Client: The target is an archaeal nucleotidyltransferase domain protein: MFVVAVAYVKTIAQFKDRLVKEFEDWIESIVLYGSVAKNKTHRNSDIDILLVTRDNDKRLYDKISKIRTKIDLENNTLTSLVHMSSEELERYIKLGSPFVKSVAEEGVILYDSGIFKKFRESLVIKG

The starting binder is a nanobody: QVQLVESGGGLVQAGGSLRLSCAASGSNFLFYLMGWYRQAPGKQREVVATSLLVAFINYADSVKGRFTISRDNDKNTVDLQMNNLKPEDTADYYCRATDYSDAEREIDYWGQGTQVTVSS

Computed backbone of the complex, before any changes:
Amino acid sequence: MFVVAVAYVKTIAQFKDRLVKEFEDWIESIVLYGSVAKNKTHRNSDIDILLVTRDNDKRLYDKISKIRTKIDLENNTLTSLVHMSSEELERYIKLGSPFVKSVAEEGVILYDSGIFKKFRESLVIKG
Amino acid sequence: QVQLVESGGGLVQAGGSLRLSCAASGSNFLFYLMGWYRQAPGKQREVVATSLLVAFINYADSVKGRFTISRDNDKNTVDLQMNNLKPEDTADYYCRATDYSDAEREIDYWGQGTQVTVSS
Repeated sequence: MFVVAVAYVKTIAQFKDRLVKEFEDWIESIVLYGSVAKNKTHRNSDIDILLVTRDNDKRLYDKISKIRTKIDLENNTLTSLVHMSSEELERYIKLGSPFVKSVAEEGVILYDSGIFKKFRESLVIKG
Repeated sequence: QVQLVESGGGLVQAGGSLRLSCAASGSNFLFYLMGWYRQAPGKQREVVATSLLVAFINYADSVKGRFTISRDNDKNTVDLQMNNLKPEDTADYYCRATDYSDAEREIDYWGQGTQVTVSS
């Protein structure tokens, strides 16, 4: 109930703040999606995060994954992290990926360099 | 500092509808617990509806199915659509924002309120 909702917000805010502070030059977008973004939360709902970055630097991703795990442990939450580069995002957009389209239509942008907002706007024009 | 400005109150007949709106200033709106509270004459202020992000919405039992809270994180607004209004819904309605992004402090902000009167 309310305690669970506060734990989710603390995890999301802490994760976004740590990532932006420590990896701002590498991160292009952080987007919340799934049941938490769609107001369909049940017990055991994951926090679903799409992380878009400039490239696929595994060392930086591994650091972020450890941060995710630490914050989840502290708040008793579960964060599912989906990662792609901006080049991969653009490719999935061109291919018409149902996943990427769903995230664009229903997701909550937590941080964005502008790349994800432009994509979302292109869907409105095309539609 | 966050400023909250309510609008949309008024006089309405029982069974009618009103839409309240609250505009918030500030850069952390996404992480605010936004809420509508009400206070009838001689009673304590009570929660009506709250919204944290898009997903965490709660209603008082007395308004479930009749009232709908919604927020627009781009415009920094939170609305309360009130349908099938009853005389017992008559109250001053207040917008509240609680900033949970600060791990050390929870900071509460309140609007000045808007009056809703439901006549029989």

Where does it sit?

Consultant: Mainly against a largely hydrophobic helix. In the binder's CDR1, Phe31 meets target Ile12, Ala13 and Lys16, and Leu33 meets target Phe2. CDR2 covers target Ala5, Tyr8 and Val9, extending to Val36, Asn39 and Thr41, while CDR3's Tyr100 rests on target Val6. Numbering is sequential along each chain, not an antibody scheme. All structures and outcomes here come from computation rather than measurement.

Client: Is the Ser101His candidate a stronger binder than the starting design?

Consultant: No, it is predicted to be equivalent. This CDR3 serine has no consistent partner, and histidine reaches target Ala13, but the added contact brings no clear gain. Serine stays.

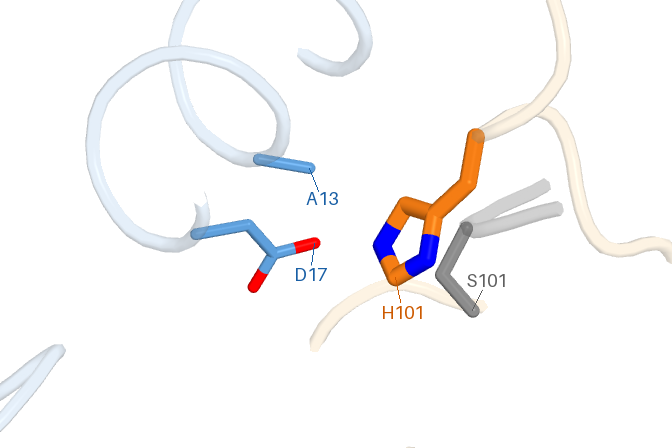
Ser101His beside target Ala13 and Asp17, with the old side chain gray, the new one orange and target residues blue. Dashes in these pictures mark polar contacts in a single prediction; the description keeps to bonds found in a majority of the models.

Client: Does Val54Ala tend to improve or spoil binding?

Consultant: It seems to do neither in the predictions. In CDR2, valine grazes target Ala37 and Val108, while alanine grazes target Asn39. Neither side chain appears to contribute much, and valine remains.

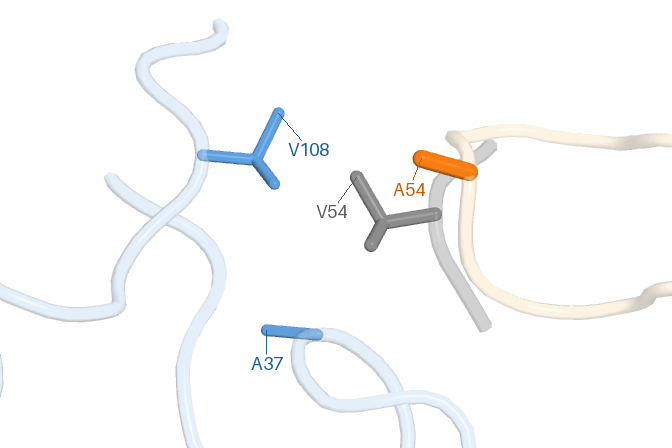
Val54Ala with target Ala37 and Val108.

Client: What's the binding outcome of Ala55Gly?

Consultant: A predicted improvement, and it is carried forward. Alanine in CDR2 lies against target Asn39, which glycine only brushes, and binder Phe56 loses contact with target Val36. Those losses don't explain a gain; perhaps glycine lets the loop adopt a less strained shape.

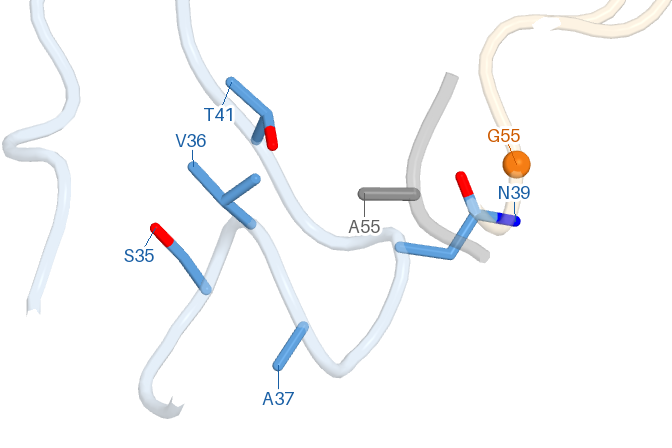
Ala55Gly with target Val36, Asn39 and Thr41.

Client: Summarise the binding consequence of Phe31Leu.

Consultant: Enhanced binding is predicted, so leucine is kept. In the Gly55 design, the CDR1 phenylalanine spans target Val9, Ile12, Ala13, Lys16 and Leu110; leucine retains Ile12 and Ala13. Binder Asn28 gains a hydrogen bond to target Lys16 and binder Ser101 reaches target Ala13, though binder Phe56 leaves target Tyr8. A smaller hydrophobic group may let the neighbouring residues settle closer.

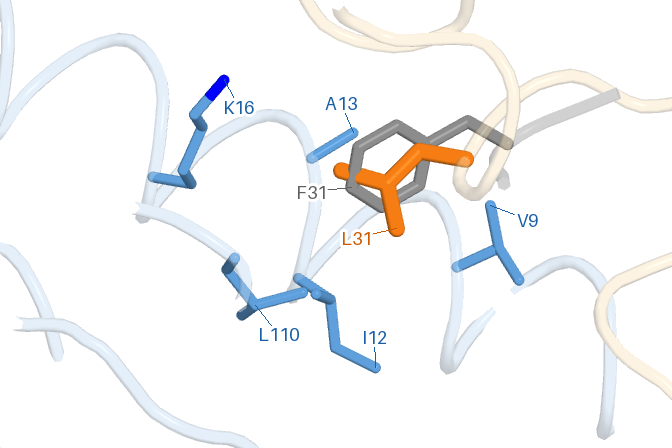
Phe31Leu with target Val9, Ile12, Ala13, Lys16 and Leu110.

Client: Is Leu52Arg predicted to improve on the best design so far?

Consultant: No, it is a large step backward, and leucine stays. This CDR2 leucine covers target Ala5, Val6 and Val9, whereas the arginine candidate cannot be placed reliably. Burying a charge against that nonpolar surface is probably costly.

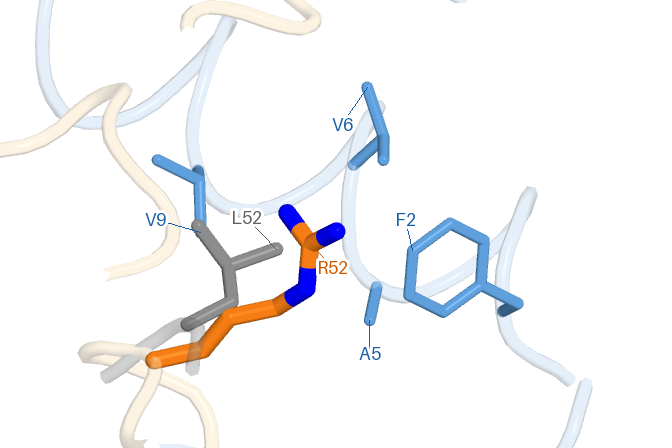
Leu52Arg with target Phe2, Ala5, Val6 and Val9.

Client: Any binding benefit from Leu31Met?

Consultant: None, it's a predicted liability and is dropped. Both CDR1 side chains touch target Ile12 and Ala13, so the contacts don't distinguish them. Leucine's branched shape may fit better than the more flexible methionine.

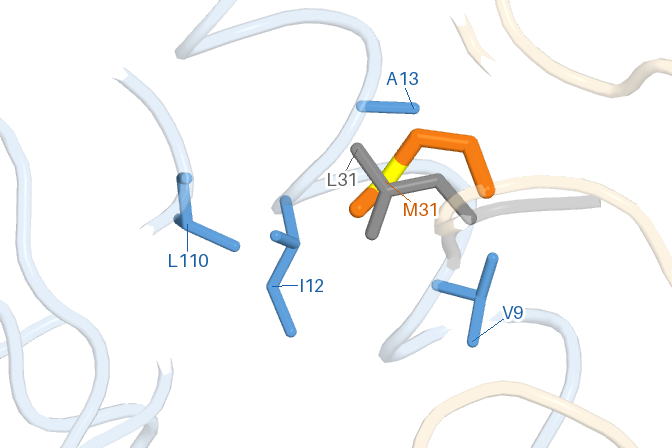
Leu31Met with target Val9, Ile12, Ala13 and Leu110.

Client: Is the Ser101Phe candidate a stronger binder than the best design so far?

Consultant: No, it is predicted to be far weaker. The CDR3 serine now nestles against target Ala13 and Asp17, and with phenylalanine no dependable complex emerges. A nonpolar ring may sit poorly beside that aspartate. Size alone is an uncertain explanation, since histidine is tolerated in the starting design. Serine stays.

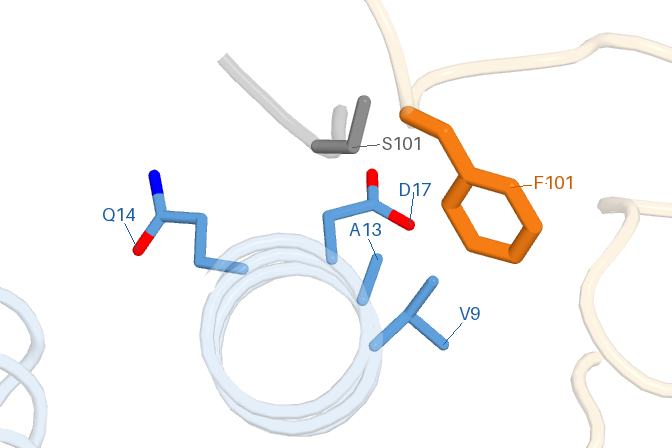
Ser101Phe with target Val9, Ala13, Gln14 and Asp17.

Client: Does Ala103Pro tend to improve or spoil binding?

Consultant: It is expected to do neither. Alanine in CDR3 skims target Gln14 and Glu74, while proline rests more fully on Gln14. The loop apparently accepts the rigid ring without profiting from it, so alanine remains.

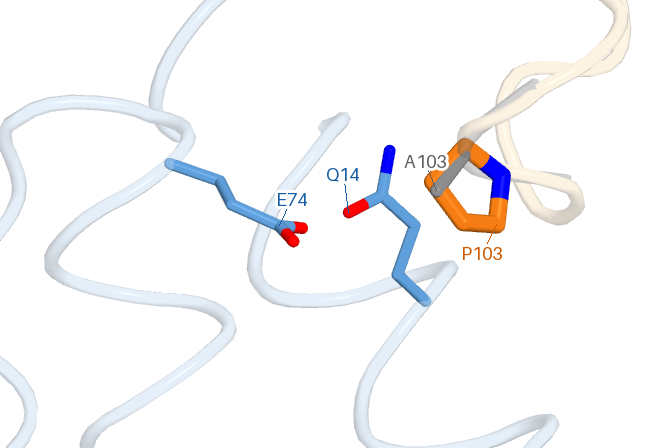
Ala103Pro with target Gln14 and Glu74.

Client: What's the binding outcome of Asn28Trp?

Consultant: A predicted reduction, so asparagine stays. CDR1 trades its hydrogen bond to target Lys16 for tryptophan's contact with target Leu110. In CDR3, Ala103 gains contact with target Gln14 while Ser101 loses target Ala13. The new hydrophobic contact seems not to repay the lost polar bond and altered fit.

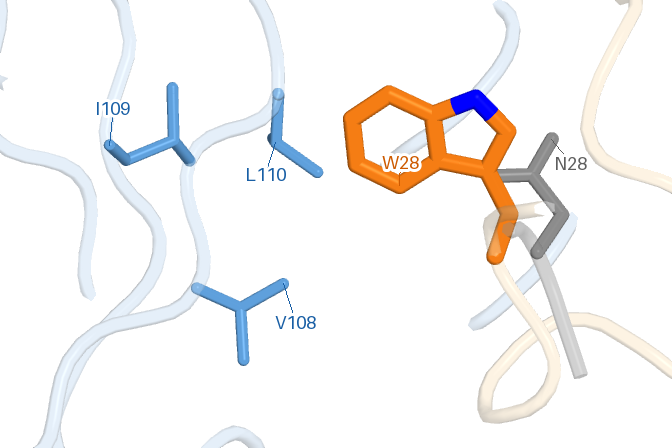
Asn28Trp with target Val108, Ile109 and Leu110, the old binder superimposed on the new pose.

Client: Summarise the binding consequence of Leu33Trp.

Consultant: Sharply reduced binding is predicted. In the best design so far, this CDR1 leucine only lightly touches target Phe2, yet the larger tryptophan yields no trustworthy arrangement. There may be too little room for its double ring. Leucine is retained.

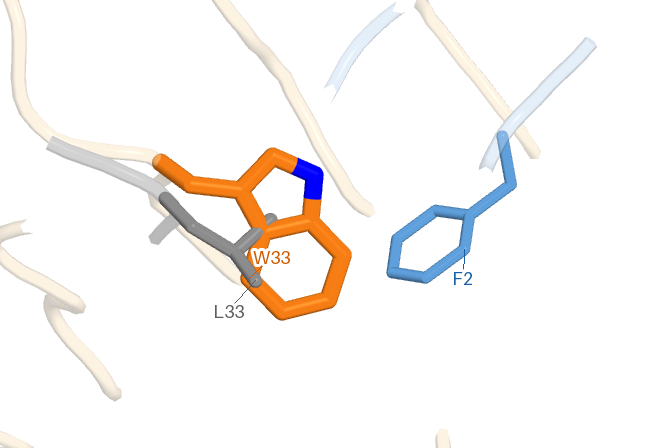
Leu33Trp with target Phe2.

Client: Is Ala103Gly predicted to improve on the best design so far?

Consultant: No, it is a step backward, and alanine stays. Of alanine's faint contacts with target Gln14 and Glu74, glycine keeps only the former. Binder Asn28 and Ser101 both gain hydrogen bonds to target Asp17, so contacts explain the decline poorly. Since proline is tolerated here, glycine may leave CDR3 too mobile.

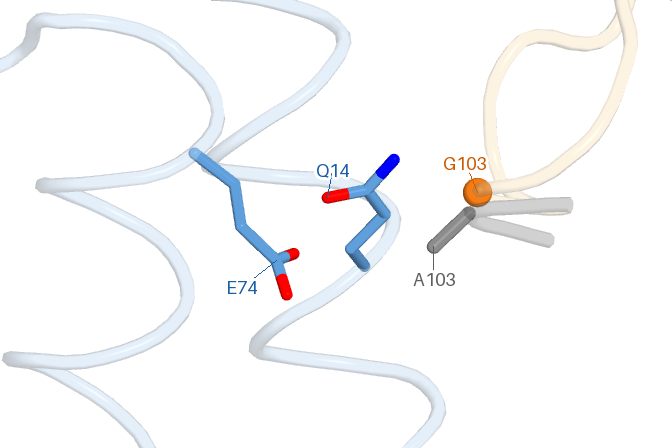
Ala103Gly with target Gln14 and Glu74.

Client: Any binding benefit from Asp102Tyr?

Consultant: None, it is modelled as a liability and set aside. Either residue at this CDR3 position merely brushes target Gln14, but with tyrosine, binder Ser101 loses contact with target Ala13. That suggests an indirect effect on the loop.

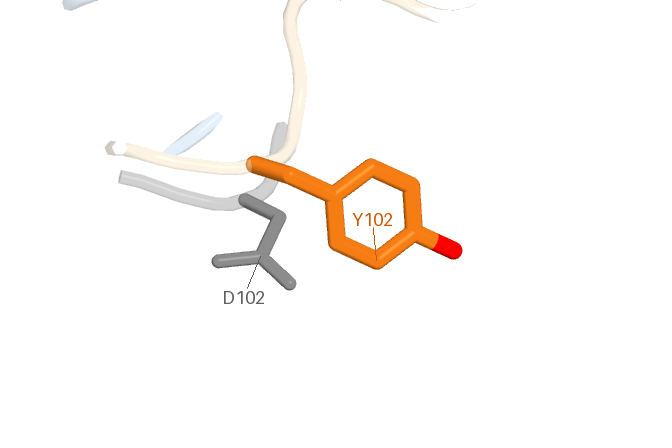
Asp102Tyr, with no target residue near enough to be drawn.

Client: Is the Ser101Thr candidate a stronger binder than the best design so far?

Consultant: No, it is computed to be weaker. Serine in CDR3 touches target Ala13 and Asp17, while threonine keeps only Asp17. The hydroxyl survives, but the added methyl branch may disturb the fit against the helix. Serine remains.

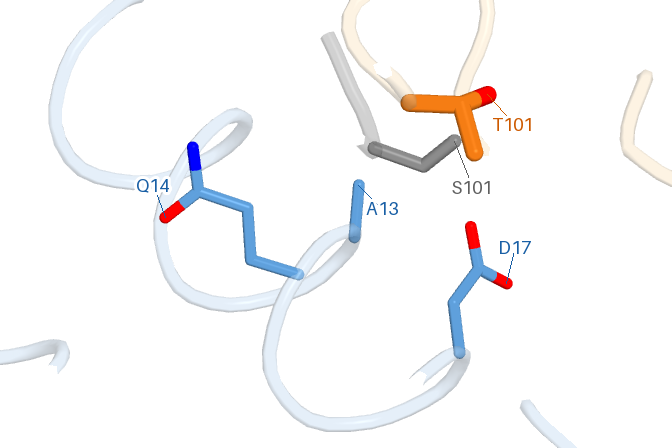
Ser101Thr with target Ala13, Gln14 and Asp17.

Client: Does Asp102Leu tend to improve or spoil binding?

Consultant: It is predicted to spoil it badly, so aspartate stays. The leucine candidate has no convincing placement, which aspartate's marginal contact with target Gln14 cannot explain. With tyrosine also unfavorable, a small charged residue may help maintain CDR3's shape or suit its exposure to water.

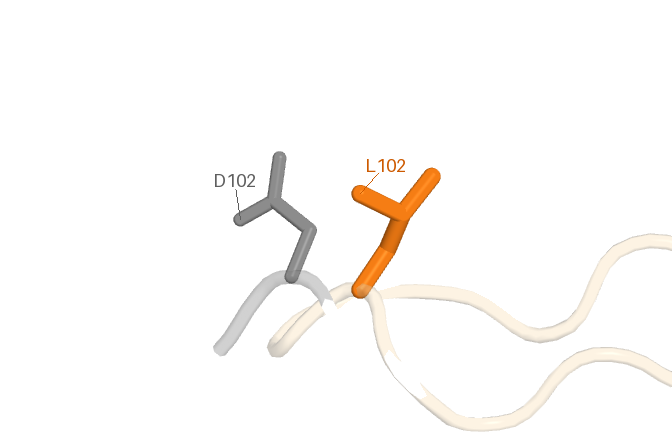
Asp102Leu, with no target residue close enough to show.

Client: What's the binding outcome of Val54Gly?

Consultant: A predicted improvement, and it is kept. Valine has no stable target contact at this stage, whereas glycine forms a backbone hydrogen bond to target Thr41, although binder Leu53 loses target Val9. Alanine makes no clear difference in the starting design, so the benefit may come from glycine's backbone freedom, possibly helped by the adjacent Gly55 in CDR2.

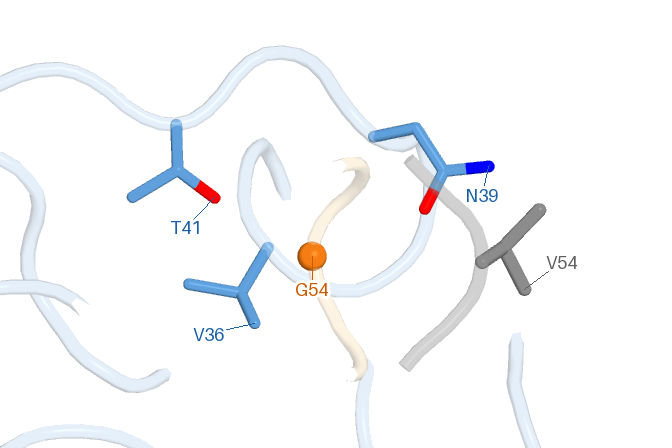
Val54Gly with target Val36, Asn39 and Thr41, the old binder superimposed on the new pose.

Client: Summarise the binding consequence of Thr50Met.

Consultant: Enhanced binding is predicted, and methionine is carried forward. Threonine in CDR2 hardly reaches target Phe2, while methionine lies against it. Binder Leu52 and Phe56 also close onto that ring, though binder Ser101 loses target Ala13. The longer nonpolar chain seems to complete a hydrophobic cluster.

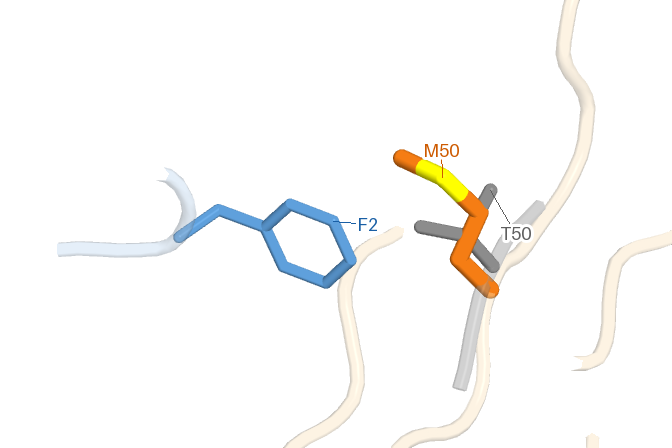
Thr50Met with target Phe2.

Client: Is Leu33Ser predicted to improve on the best design so far?

Consultant: No, it is a step backward. The CDR1 leucine now sits against target Phe2, and serine makes no lasting target contact. Binder Tyr100 picks up target Val9, but that apparently fails to offset the missing hydrophobic support around target Phe2. Leucine stays.

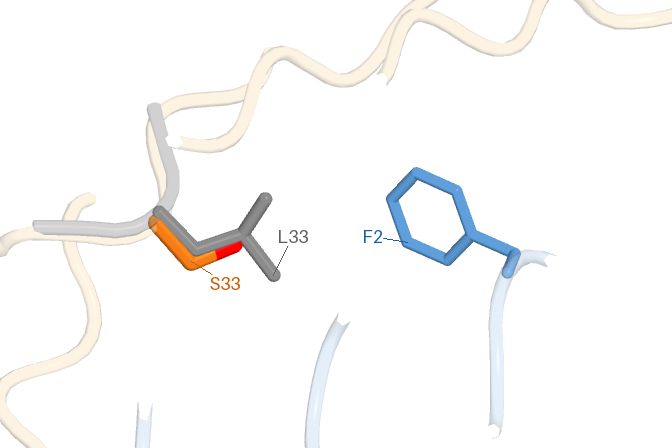
Leu33Ser with target Phe2.

Client: Any binding benefit from Ser101Lys?

Consultant: None, it's a predicted liability, so serine remains. Serine now contacts target Asp17, and lysine adds target Ala13, but no salt bridge appears despite the opposite charges. Confining a long, charged side chain at this CDR3 position may cost more than the contact returns.

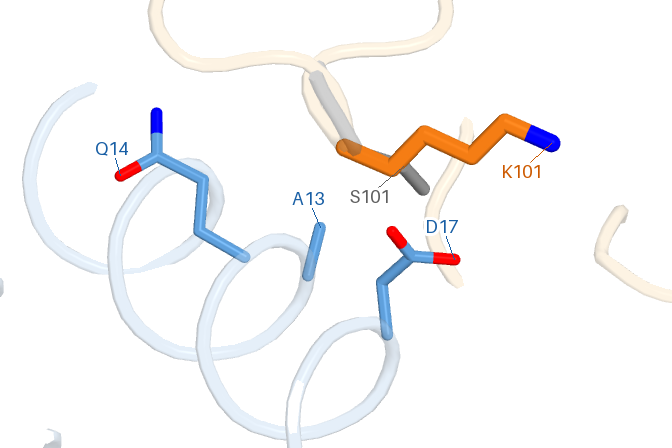
Ser101Lys with target Ala13, Gln14 and Asp17.

Client: Which design is best overall?

Consultant: The one carrying Phe31Leu+Thr50Met+Val54Gly+Ala55Gly: QVQLVESGGGLVQAGGSLRLSCAASGSNFLLYLMGWYRQAPGKQREVVAMSLLGGFINYADSVKGRFTISRDNDKNTVDLQMNNLKPEDTADYYCRATDYSDAEREIDYWGQGTQVTVSS

It is predicted to bind far better than the start, with moderate confidence in the modelled interface.

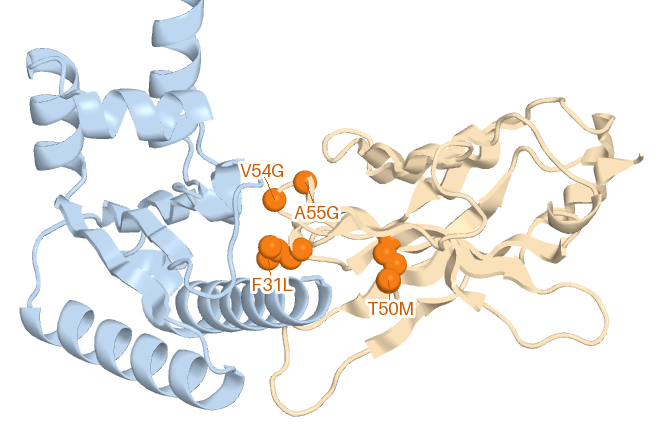
The whole final complex, with the target pale blue, the binder pale orange and side chains that differ from the start as orange spheres.

Client: What does this target want from a binder?

Consultant: The predictions favor a hydrophobic cluster around target Phe2, formed by binder Leu33, Met50, Leu52 and Phe56, with Asn58 alongside. Binder Leu52 also covers target Ala5, Val6 and Val9. Near target Ala13, leucine suits binder position 31 better than phenylalanine or methionine, and CDR2 fares best with glycines at 54 and 55.

Around that core, they favor compact polar residues: binder Asn28 hydrogen bonding to target Lys16, binder Ser101 against target Asp17, and binder Asp102 despite its scant contact. The final model also places binder Leu30 on target Val108, binder Tyr100 on target Val6 and Lys10, and binder Glu106 in a salt bridge with that lysine, though no candidate tests those positions.

On the binder, the predictions argue against arginine at 52, tryptophan at 28, and either bulky tryptophan or small, polar serine at 33. In CDR3, they disfavor phenylalanine, threonine or lysine at 101, tyrosine or leucine at 102, and glycine at 103. Overall, they favor well-fitting nonpolar side chains and a pliable CDR2 over simply adding bulk or contacts.